# Mutating a nanobody against an Actinomycetes head-to-tail stopper

The nanobody covers a stretch of β-strands and adjoining loops on the head-to-tail stopper from Actinomycetes. On this surface, exposed leucines and valines lie among polar and charged side chains, several of them acidic.

Target sequence: MDYSSIYGLEGVYLEDSYVLSILETPGRFVFVLDAVLTPEHSQYRPPRPGEQYCYEQAHLDFEEVTEICWLRKVFSESRDATGSVDLGNIDTLTSNGNRYTITGDWGEVEVLSSKRPRFRLQGP

Starting nanobody: QLQLVESGGGLVQAGGSMRLSCAASGTISNALLGWHRQAPGKQRELVAKIYEDLSFYDDSVKGRFTISRDNTKNTVYLQMNSLKVEDTAVYYCAAIIGGGGRKTYWGQGTQVTVSS

Predicted structure:
Amino acid sequence: MDYSSIYGLEGVYLEDSYVLSILETPGRFVFVLDAVLTPEHSQYRPPRPGEQYCYEQAHLDFEEVTEICWLRKVFSESRDATGSVDLGNIDTLTSNGNRYTITGDWGEVEVLSSKRPRFRLQGP
Amino acid sequence: QLQLVESGGGLVQAGGSMRLSCAASGTISNALLGWHRQAPGKQRELVAKIYEDLSFYDDSVKGRFTISRDNTKNTVYLQMNSLKVEDTAVYYCAAIIGGGGRKTYWGQGTQVTVSS
């Protein structure tokens, strides 16, 4: 199942959204995003001058995580801020039961959770 | 242009504590904030980062260091406890603000020296 059917991701286009950071804490796995909103999103606004899309800071939050398995990890935390602005995009987000597989230039990770991930805009 | 200014560094004895502060020239409420450090002859490395109420720590400091922030003062802090000689470095505050450009803003750094 691709992410287009996940509640809360209507009007979000992950393939052109940028991953700013990945945070792993007990029971949680979080992508911090500069997310692309489409006109179907309730918080959509026209793109800023010089931007192709409406970008808004957000996070994609996996809760009640019981296992995290990195199949491929091609970034290091010490290099996140050395001059690189972002880790790339989320190329795919798919699920099979409670197993979510997320891929991008930063790697490939499986996240086991009984809850669907939640998308949240960074509010005022 | 966001400006970051670190303070609170200095000389401290091993086992001691120190708190670093980073004052921002504007709002940080929507920023990914972090502390990095660079020891002589080494690459700059992430120490801790915070986004909203979510924090991450490098394994070398986990349990000893705490990142926090006060959005009303536009300030991010690093509380460093149980300091070791290997914590000696220049500590830099960093902020990433999403949207148009996704720039990382850096402070000038503050020296922390831990003596045995």

Numbering is sequential along each chain and follows no antibody scheme. In the starting complex, the binder's CDR1 sets L32 against target L20 and S21, while CDR2 spreads over target L23, V30, V32 and H59. CDR3 reaches target Y18, D34 and Q57, and framework residues rest on target E77 and A81.

The structures and binding effects described here are all computed, and would need confirming by experiment. Each design is built on the baseline, meaning the best design so far, and compared with it.

## L54K

The CDR2 mutation L54K is predicted to weaken binding sharply. The leucine lies against target L23, R28 and V30, whereas the lysine variant cannot be placed reliably on the target. The likely cost is putting a charge on a largely nonpolar patch, beside an arginine of the same sign. The starting nanobody remains the baseline.

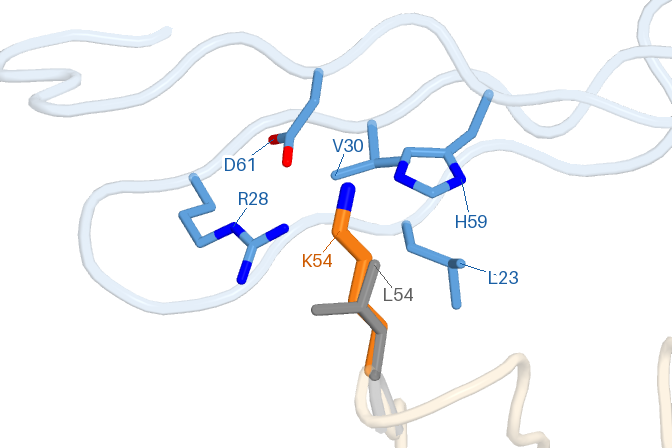
L54K is overlaid on the earlier pose, with the old side chain gray, the new one orange, and target L23, R28, V30, H59 and D61 blue. Dashes in these pictures mark polar contacts in a single prediction; some don't hold up in repeat predictions, and the text doesn't count them.

## E52D

E52D, also in CDR2, is expected to make little difference. The glutamate rests against target Q122, while the aspartate, one methylene shorter, only grazes target H59. Binder R44 meanwhile meets target A81. Either acid seems acceptable here, and the baseline keeps glutamate.

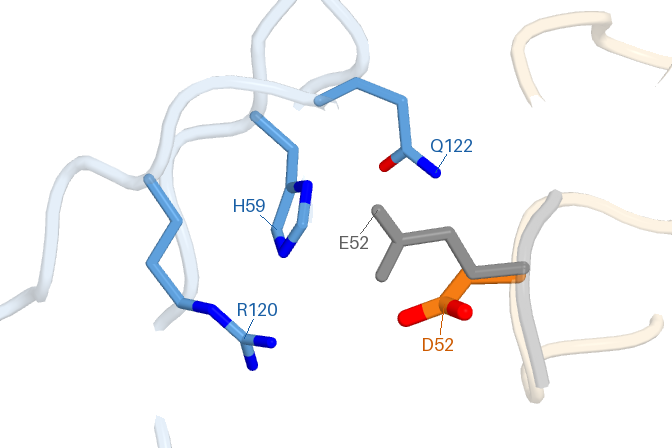
E52D is shown with target H59, R120 and Q122.

## G101N

In CDR3, G101N leaves predicted binding about the same. Glycine and asparagine both just brush target E51, so the added amide finds no firm partner, and binder H36 loses its contact with target A81. The mutation is not kept.

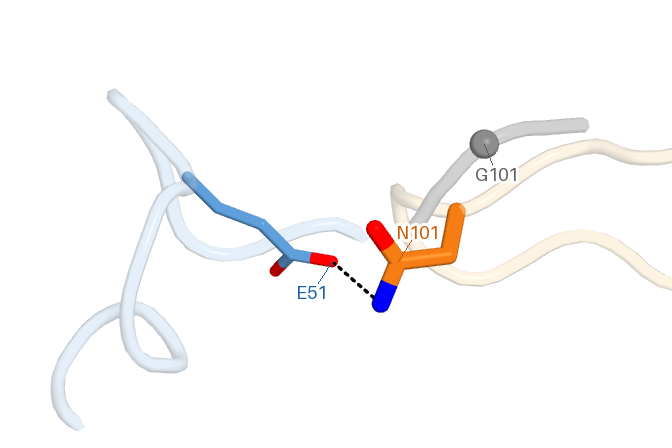
G101N is shown beside target E51.

## Y57A and T104V

A design pairing Y57A in CDR2 with T104V in CDR3 is predicted to bind more tightly. Binder position 57 has no lasting target contact as either residue. At 104, threonine skims target S84, whereas valine settles against target V85, and trading a hydroxyl for a methyl plausibly suits that nonpolar neighbor.

Other contacts shift too. Binder Y51 gains packing with target L23 and a hydrogen bond to target H59, and binder L46 reaches target S78. Binder H36 and R102 lose contact with target A81 and V85, respectively. Neither mutation can be credited alone, and both enter the baseline.

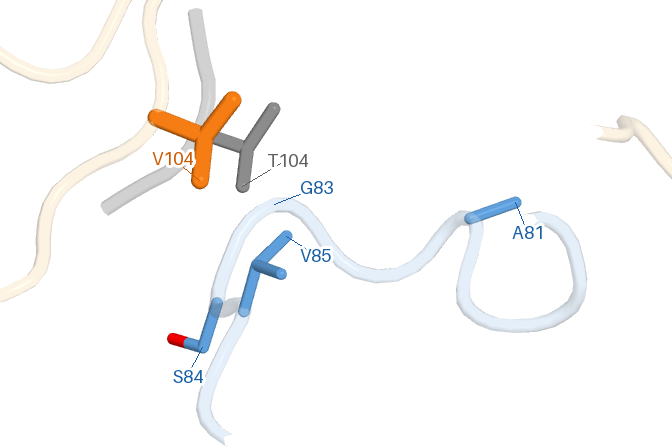
T104V is shown with target A81, G83, S84 and V85.

## K49R

K49R in CDR2 is expected to hurt binding. The lysine hydrogen-bonds to target S21 and the backbone of I22, lies against target L23 and E77, and forms a salt bridge with that glutamate. Arginine retains only the bond to S21, and binder Y51 loses its bond to target H59. The charge is unchanged, so the broader guanidinium group may simply fit less well. Lysine stays.

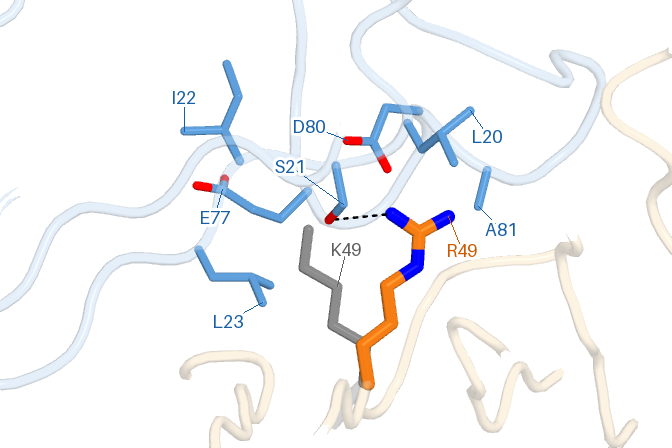
K49R is shown among target L20 through L23, E77, D80 and A81.

## G100Y

Predicted binding holds steady with G100Y in CDR3. The glycine makes glancing contact with target R48, E51 and Y55. Tyrosine leans on R48, a common arrangement for an aromatic ring and an arginine, but binder Y51 comes away from target L23. The exchange brings no clear gain and is not adopted.

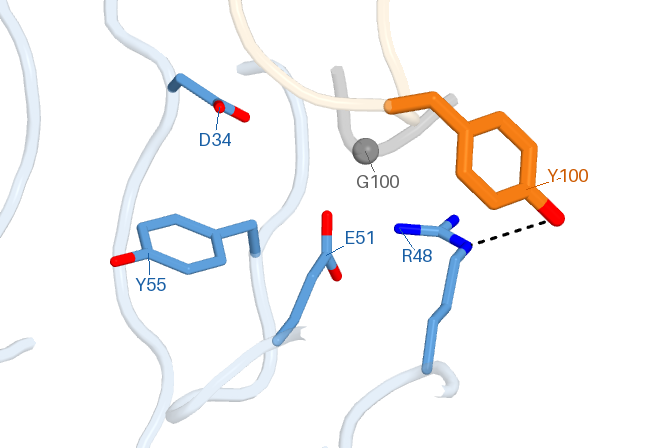
G100Y is shown with target D34, R48, E51 and Y55.

## I97R

The CDR3 mutation I97R is expected neither to help nor to hurt. Isoleucine only grazes target Q57, and arginine does the same while also brushing target P124. Its charge finds no salt bridge, and binder L46 loses contact with target S78. The baseline is unchanged.

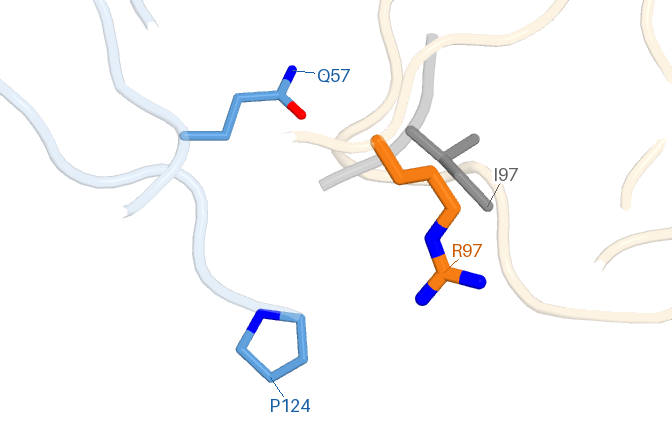
I97R is shown near target Q57 and P124.

## G99I

With G99I in CDR3, the nanobody is predicted to bind about as tightly as before. Isoleucine turns a faint contact with target R48 into side-chain packing, and binder R44 meets target A81. However, binder L46, Y51 and L54 lose their respective contacts with target S78, L23 and T25. These changes may offset one another, and glycine is retained.

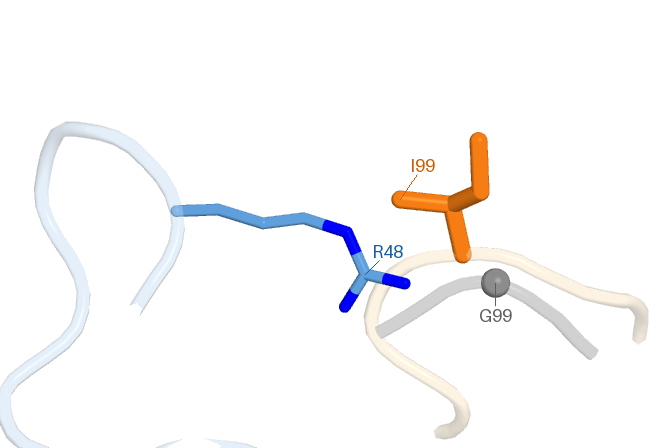
G99I is shown beside target R48.

## R102L

The design carrying R102L in CDR3 is predicted to bind far more weakly. The arginine lies along target Y18, L20 and D34 and forms salt bridges with target D34 and D86. Leucine keeps L20 and picks up target V85, but gives up the rest, while binder E52 gains contact with target Q122. Nonpolar packing apparently cannot replace a long, positive side chain beside these acids, so the mutation is dropped.

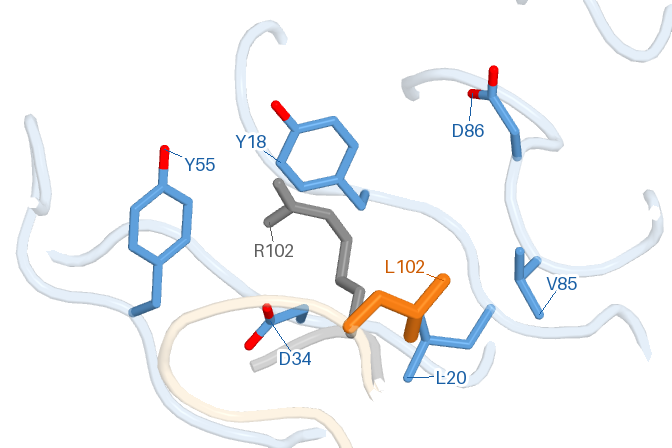
R102L is shown with target Y18, L20, D34, Y55, V85 and D86.

## S55Y

S55Y in CDR2 has little predicted effect on binding. The serine sits at the fringe of target L23, E24 and T25, and the much larger tyrosine still only skims L23 and T25. The ring adds no firm contact and is not carried forward.

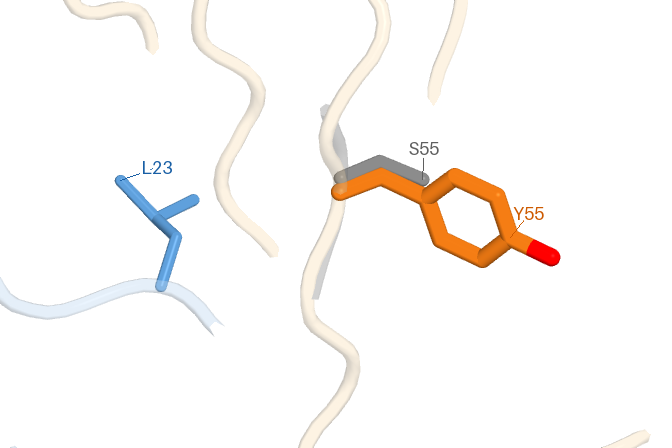
S55Y is shown near target L23.

## S55T and V104T

Combining S55T in CDR2 with the CDR3 reversion V104T is expected to leave binding much as it is. Threonine 55, like serine, has only a light touch on target L23 and T25. At binder position 104, the packing against target V85 fades to a graze. That this is tolerated cautions against attributing the earlier gain to valine alone. The baseline keeps S55 and V104.

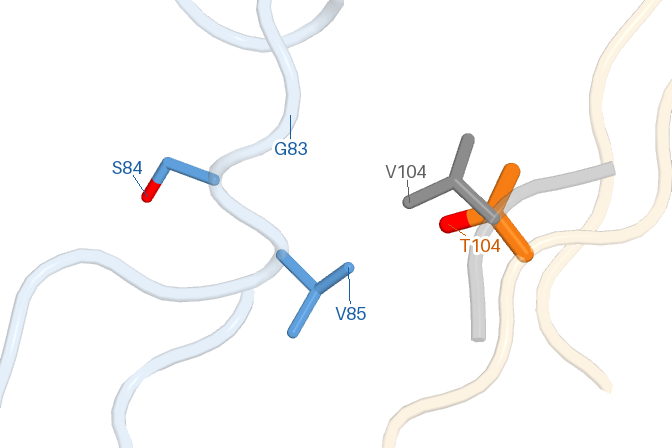
V104T is shown with target G83, S84 and V85.

## G100W

G100W in CDR3 is predicted to be neutral for binding. Where glycine brushes target R48, E51 and Y55, tryptophan makes no persistent contact, although binder H36 gains one with target G83. As with tyrosine, the loop seems to accept bulk here without profiting from it. Glycine stays.

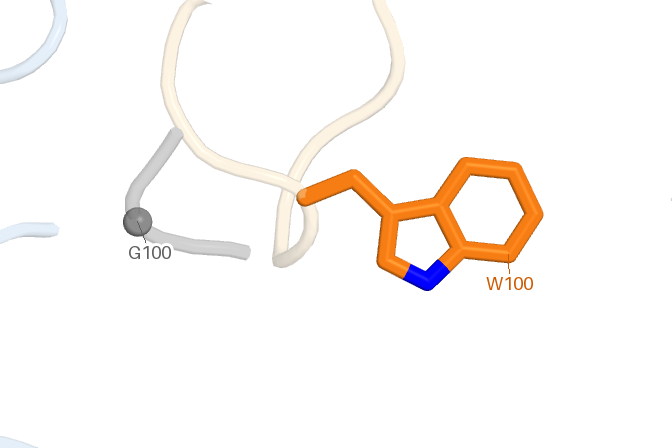
G100W is shown with the old binder overlaid on the new pose and no target residue close enough to draw.

## F56E

F56E in CDR2 is predicted to strengthen binding. In the baseline, the phenylalanine hardly reaches target L23, whereas glutamate hydrogen-bonds to the backbone of target E24. There are apparent costs: the carboxylate sits near the like charge of target E77, binder Y51 and L54 lose packing with target L23, and Y51 also loses packing with target Q122.

Removing a poorly buried ring may help, as may the new bond, but this design cannot separate the two. E56 joins A57 and V104 in the baseline.

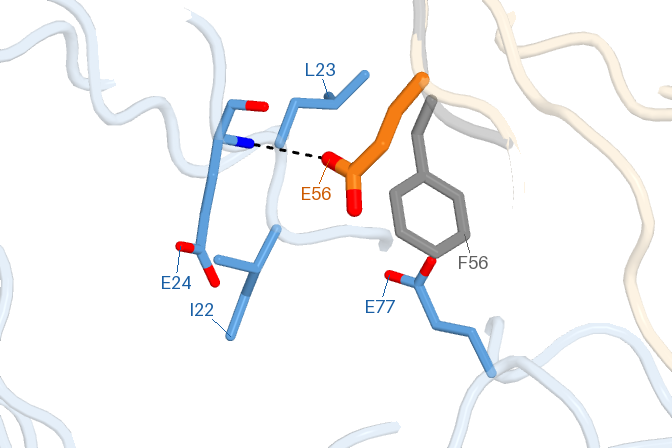
F56E is shown with target I22, L23, E24 and E77.

## G99D

No real change in binding is expected from G99D in CDR3. The aspartate makes no stable target contact, even though glycine lies within grazing distance of the positive target R48. Elsewhere, binder N30 and Y51 gain contacts with target Q122 as binder E52 loses its hydrogen bond there, and binder L54 regains target L23. The mutation is set aside.

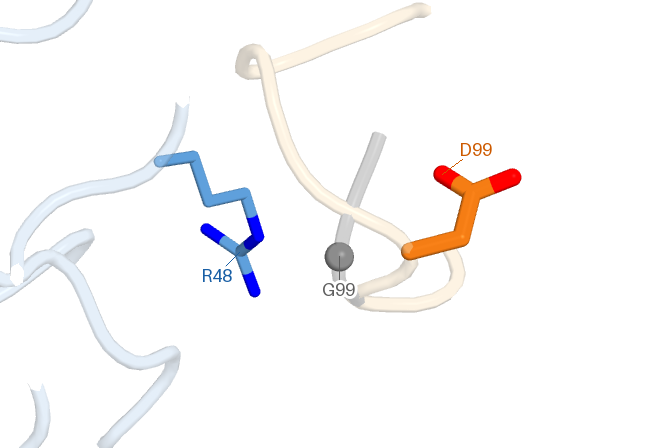
G99D is shown near target R48.

## K49R on the F56E baseline

Repeated on the current baseline, K49R is again predicted to weaken binding. This time arginine preserves the hydrogen bonds to target S21 and I22, the packing with target L23 and the salt bridge to target E77, and even adds a bridge to target D80. The contacts therefore do not explain the loss. Together, the two designs suggest a preference for lysine's compact charged tip, and K49 is kept.

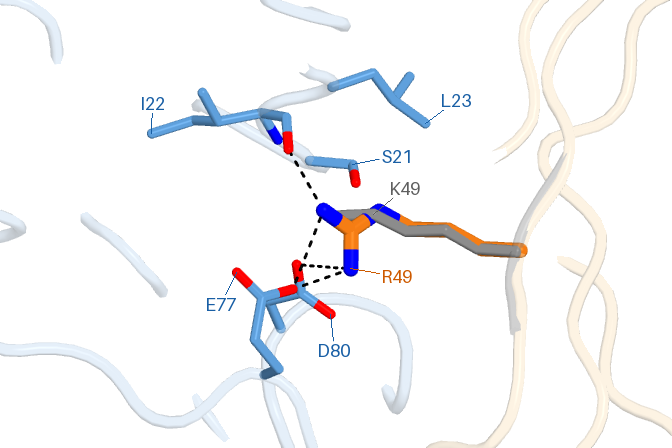
K49R is shown with target S21, I22, L23, E77 and D80.

## I97L and R102E

Together, the CDR3 mutations I97L and R102E are expected to hurt binding badly. Leucine 97 grazes target Q57 just as isoleucine does. Glutamate 102 still lies against target Y18, L20 and D34 and adds V85, but the salt bridge to D34 becomes a meeting of two negative charges. Binder E56 also approaches the acidic target E24, while binder Y51 and L54 gain packing with target Q122 and T25, respectively.

Given the result for R102L, the charge reversal is the likelier culprit. This design is discarded.

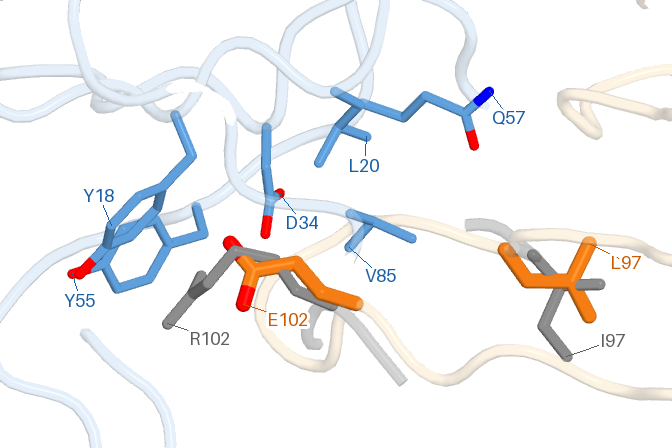
R102E and I97L are shown with target Y18, L20, D34, Y55, Q57 and V85.

## E56A and A57Y

A design with E56A and the reversion A57Y, both in CDR2, is predicted to bind about as well as the baseline. Alanine 56 merely brushes target L23, giving up both the bond to target E24 and the like-charge approach to target E77. Binder position 57 again has no lasting partner. Binder L54 gains target T25, and binder E52 loses its bond to target Q122.

The bond to E24 thus looks dispensable in this pairing, and shedding the phenylalanine may matter as much as acquiring glutamate. The baseline retains E56 and A57.

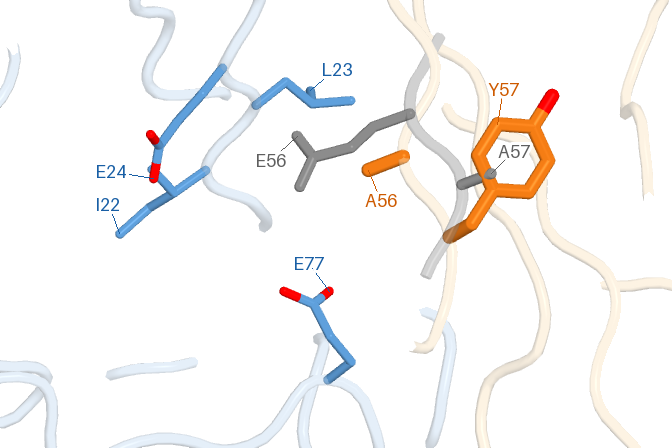
E56A and A57Y are shown with target I22, L23, E24 and E77.

## R102K and V104Y

R102K with V104Y, both in CDR3, is predicted to weaken binding. Lysine keeps target L20 but leaves target Y18 and D34, forming its salt bridge with target D86 instead. Tyrosine 104 rests on target V85 as valine does. Binder Y51 gains packing with target Q122, and the backbone of binder G99 bonds to target D34.

The mutations are not separated here, but the lost contacts suggest that positive charge alone does not reproduce arginine's fit. Neither is kept.

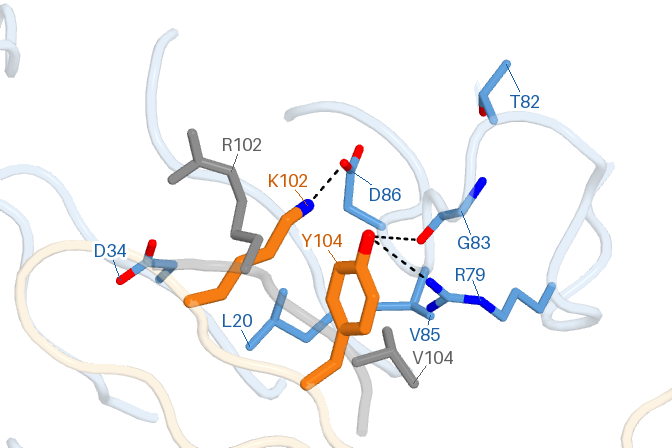
R102K and V104Y are shown with target L20, D34, R79, T82, G83, V85 and D86.

## I97L

On its own, I97L in CDR3 is expected to help binding. Isoleucine's slight contact with target Q57 gives way to a hydrogen bond from the leucine backbone, while neighboring binder G98 loses its own bond to Q57. Binder N30 gains packing and a hydrogen bond with target P124, binder Y51 returns to target L23, and binder E52 loses its bond to target Q122.

Because the new bond to Q57 uses the main chain, leucine may act by letting the loop settle differently. Losing isoleucine's β-branch is probably not the whole explanation, since arginine also lacks it and brings no predicted gain. I97L is carried forward.

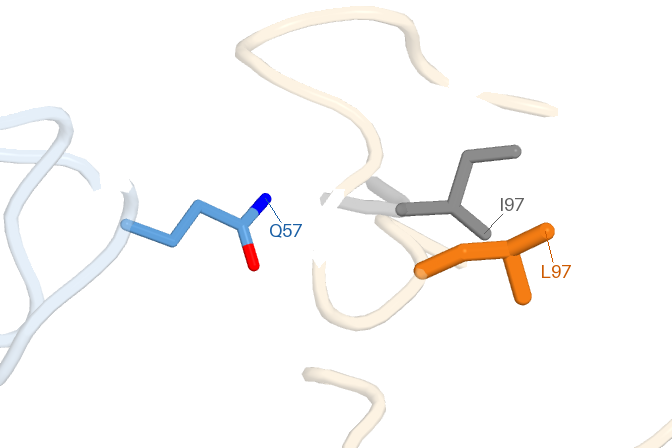
I97L is shown beside target Q57.

## F56E, Y57A, I97L and T104V together

The best design overall carries these four mutations and is predicted to bind far more tightly than the starting nanobody, with a confidently modelled interface.

Final nanobody: QLQLVESGGGLVQAGGSMRLSCAASGTISNALLGWHRQAPGKQRELVAKIYEDLSEADDSVKGRFTISRDNTKNTVYLQMNSLKVEDTAVYYCAAILGGGGRKVYWGQGTQVTVSS

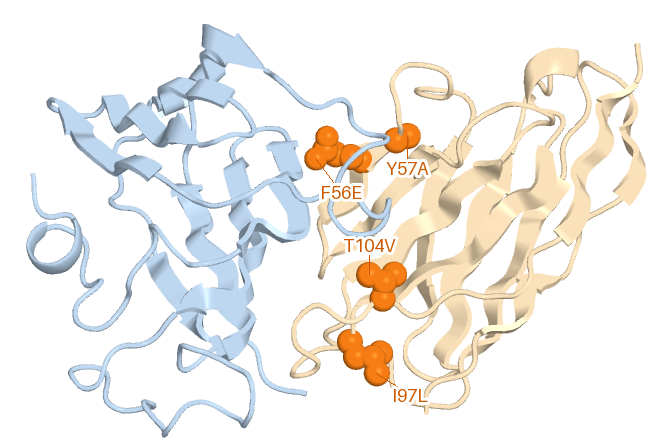
The whole final complex is shown with the target pale blue, the binder pale orange, and the side chains from F56E, Y57A, I97L and T104V as orange spheres.

## What this target wants from a binder

The predictions favor keeping three original binder residues. Position 102 wants arginine, which in the final complex lies across target Y18 and L20, hydrogen-bonds to Y18 and pairs with target D34. Position 49 wants lysine, bonded to target S21 and the backbone of I22. Position 54 suits a nonpolar side chain such as leucine, set against target L23, T25, R28 and V30.

Around these, binder L32 and Y51 cover more of the strands, binder N30 holds the target's C-terminal tail, and binder E52 and D53 pair with target R120 and R28, respectively. The CDR3 backbone bonds to target Q57, with leucine favored at binder position 97. Glutamate is preferred to phenylalanine at 56, while binder A57 and V104 are supported only as a pair.

The predictions argue against lysine at binder position 54, arginine at 49, and leucine or an acid at 102, where even lysine appears to fall short. The larger side chains tried at 55 and 99 through 101 are tolerated but offer no expected gain in binding.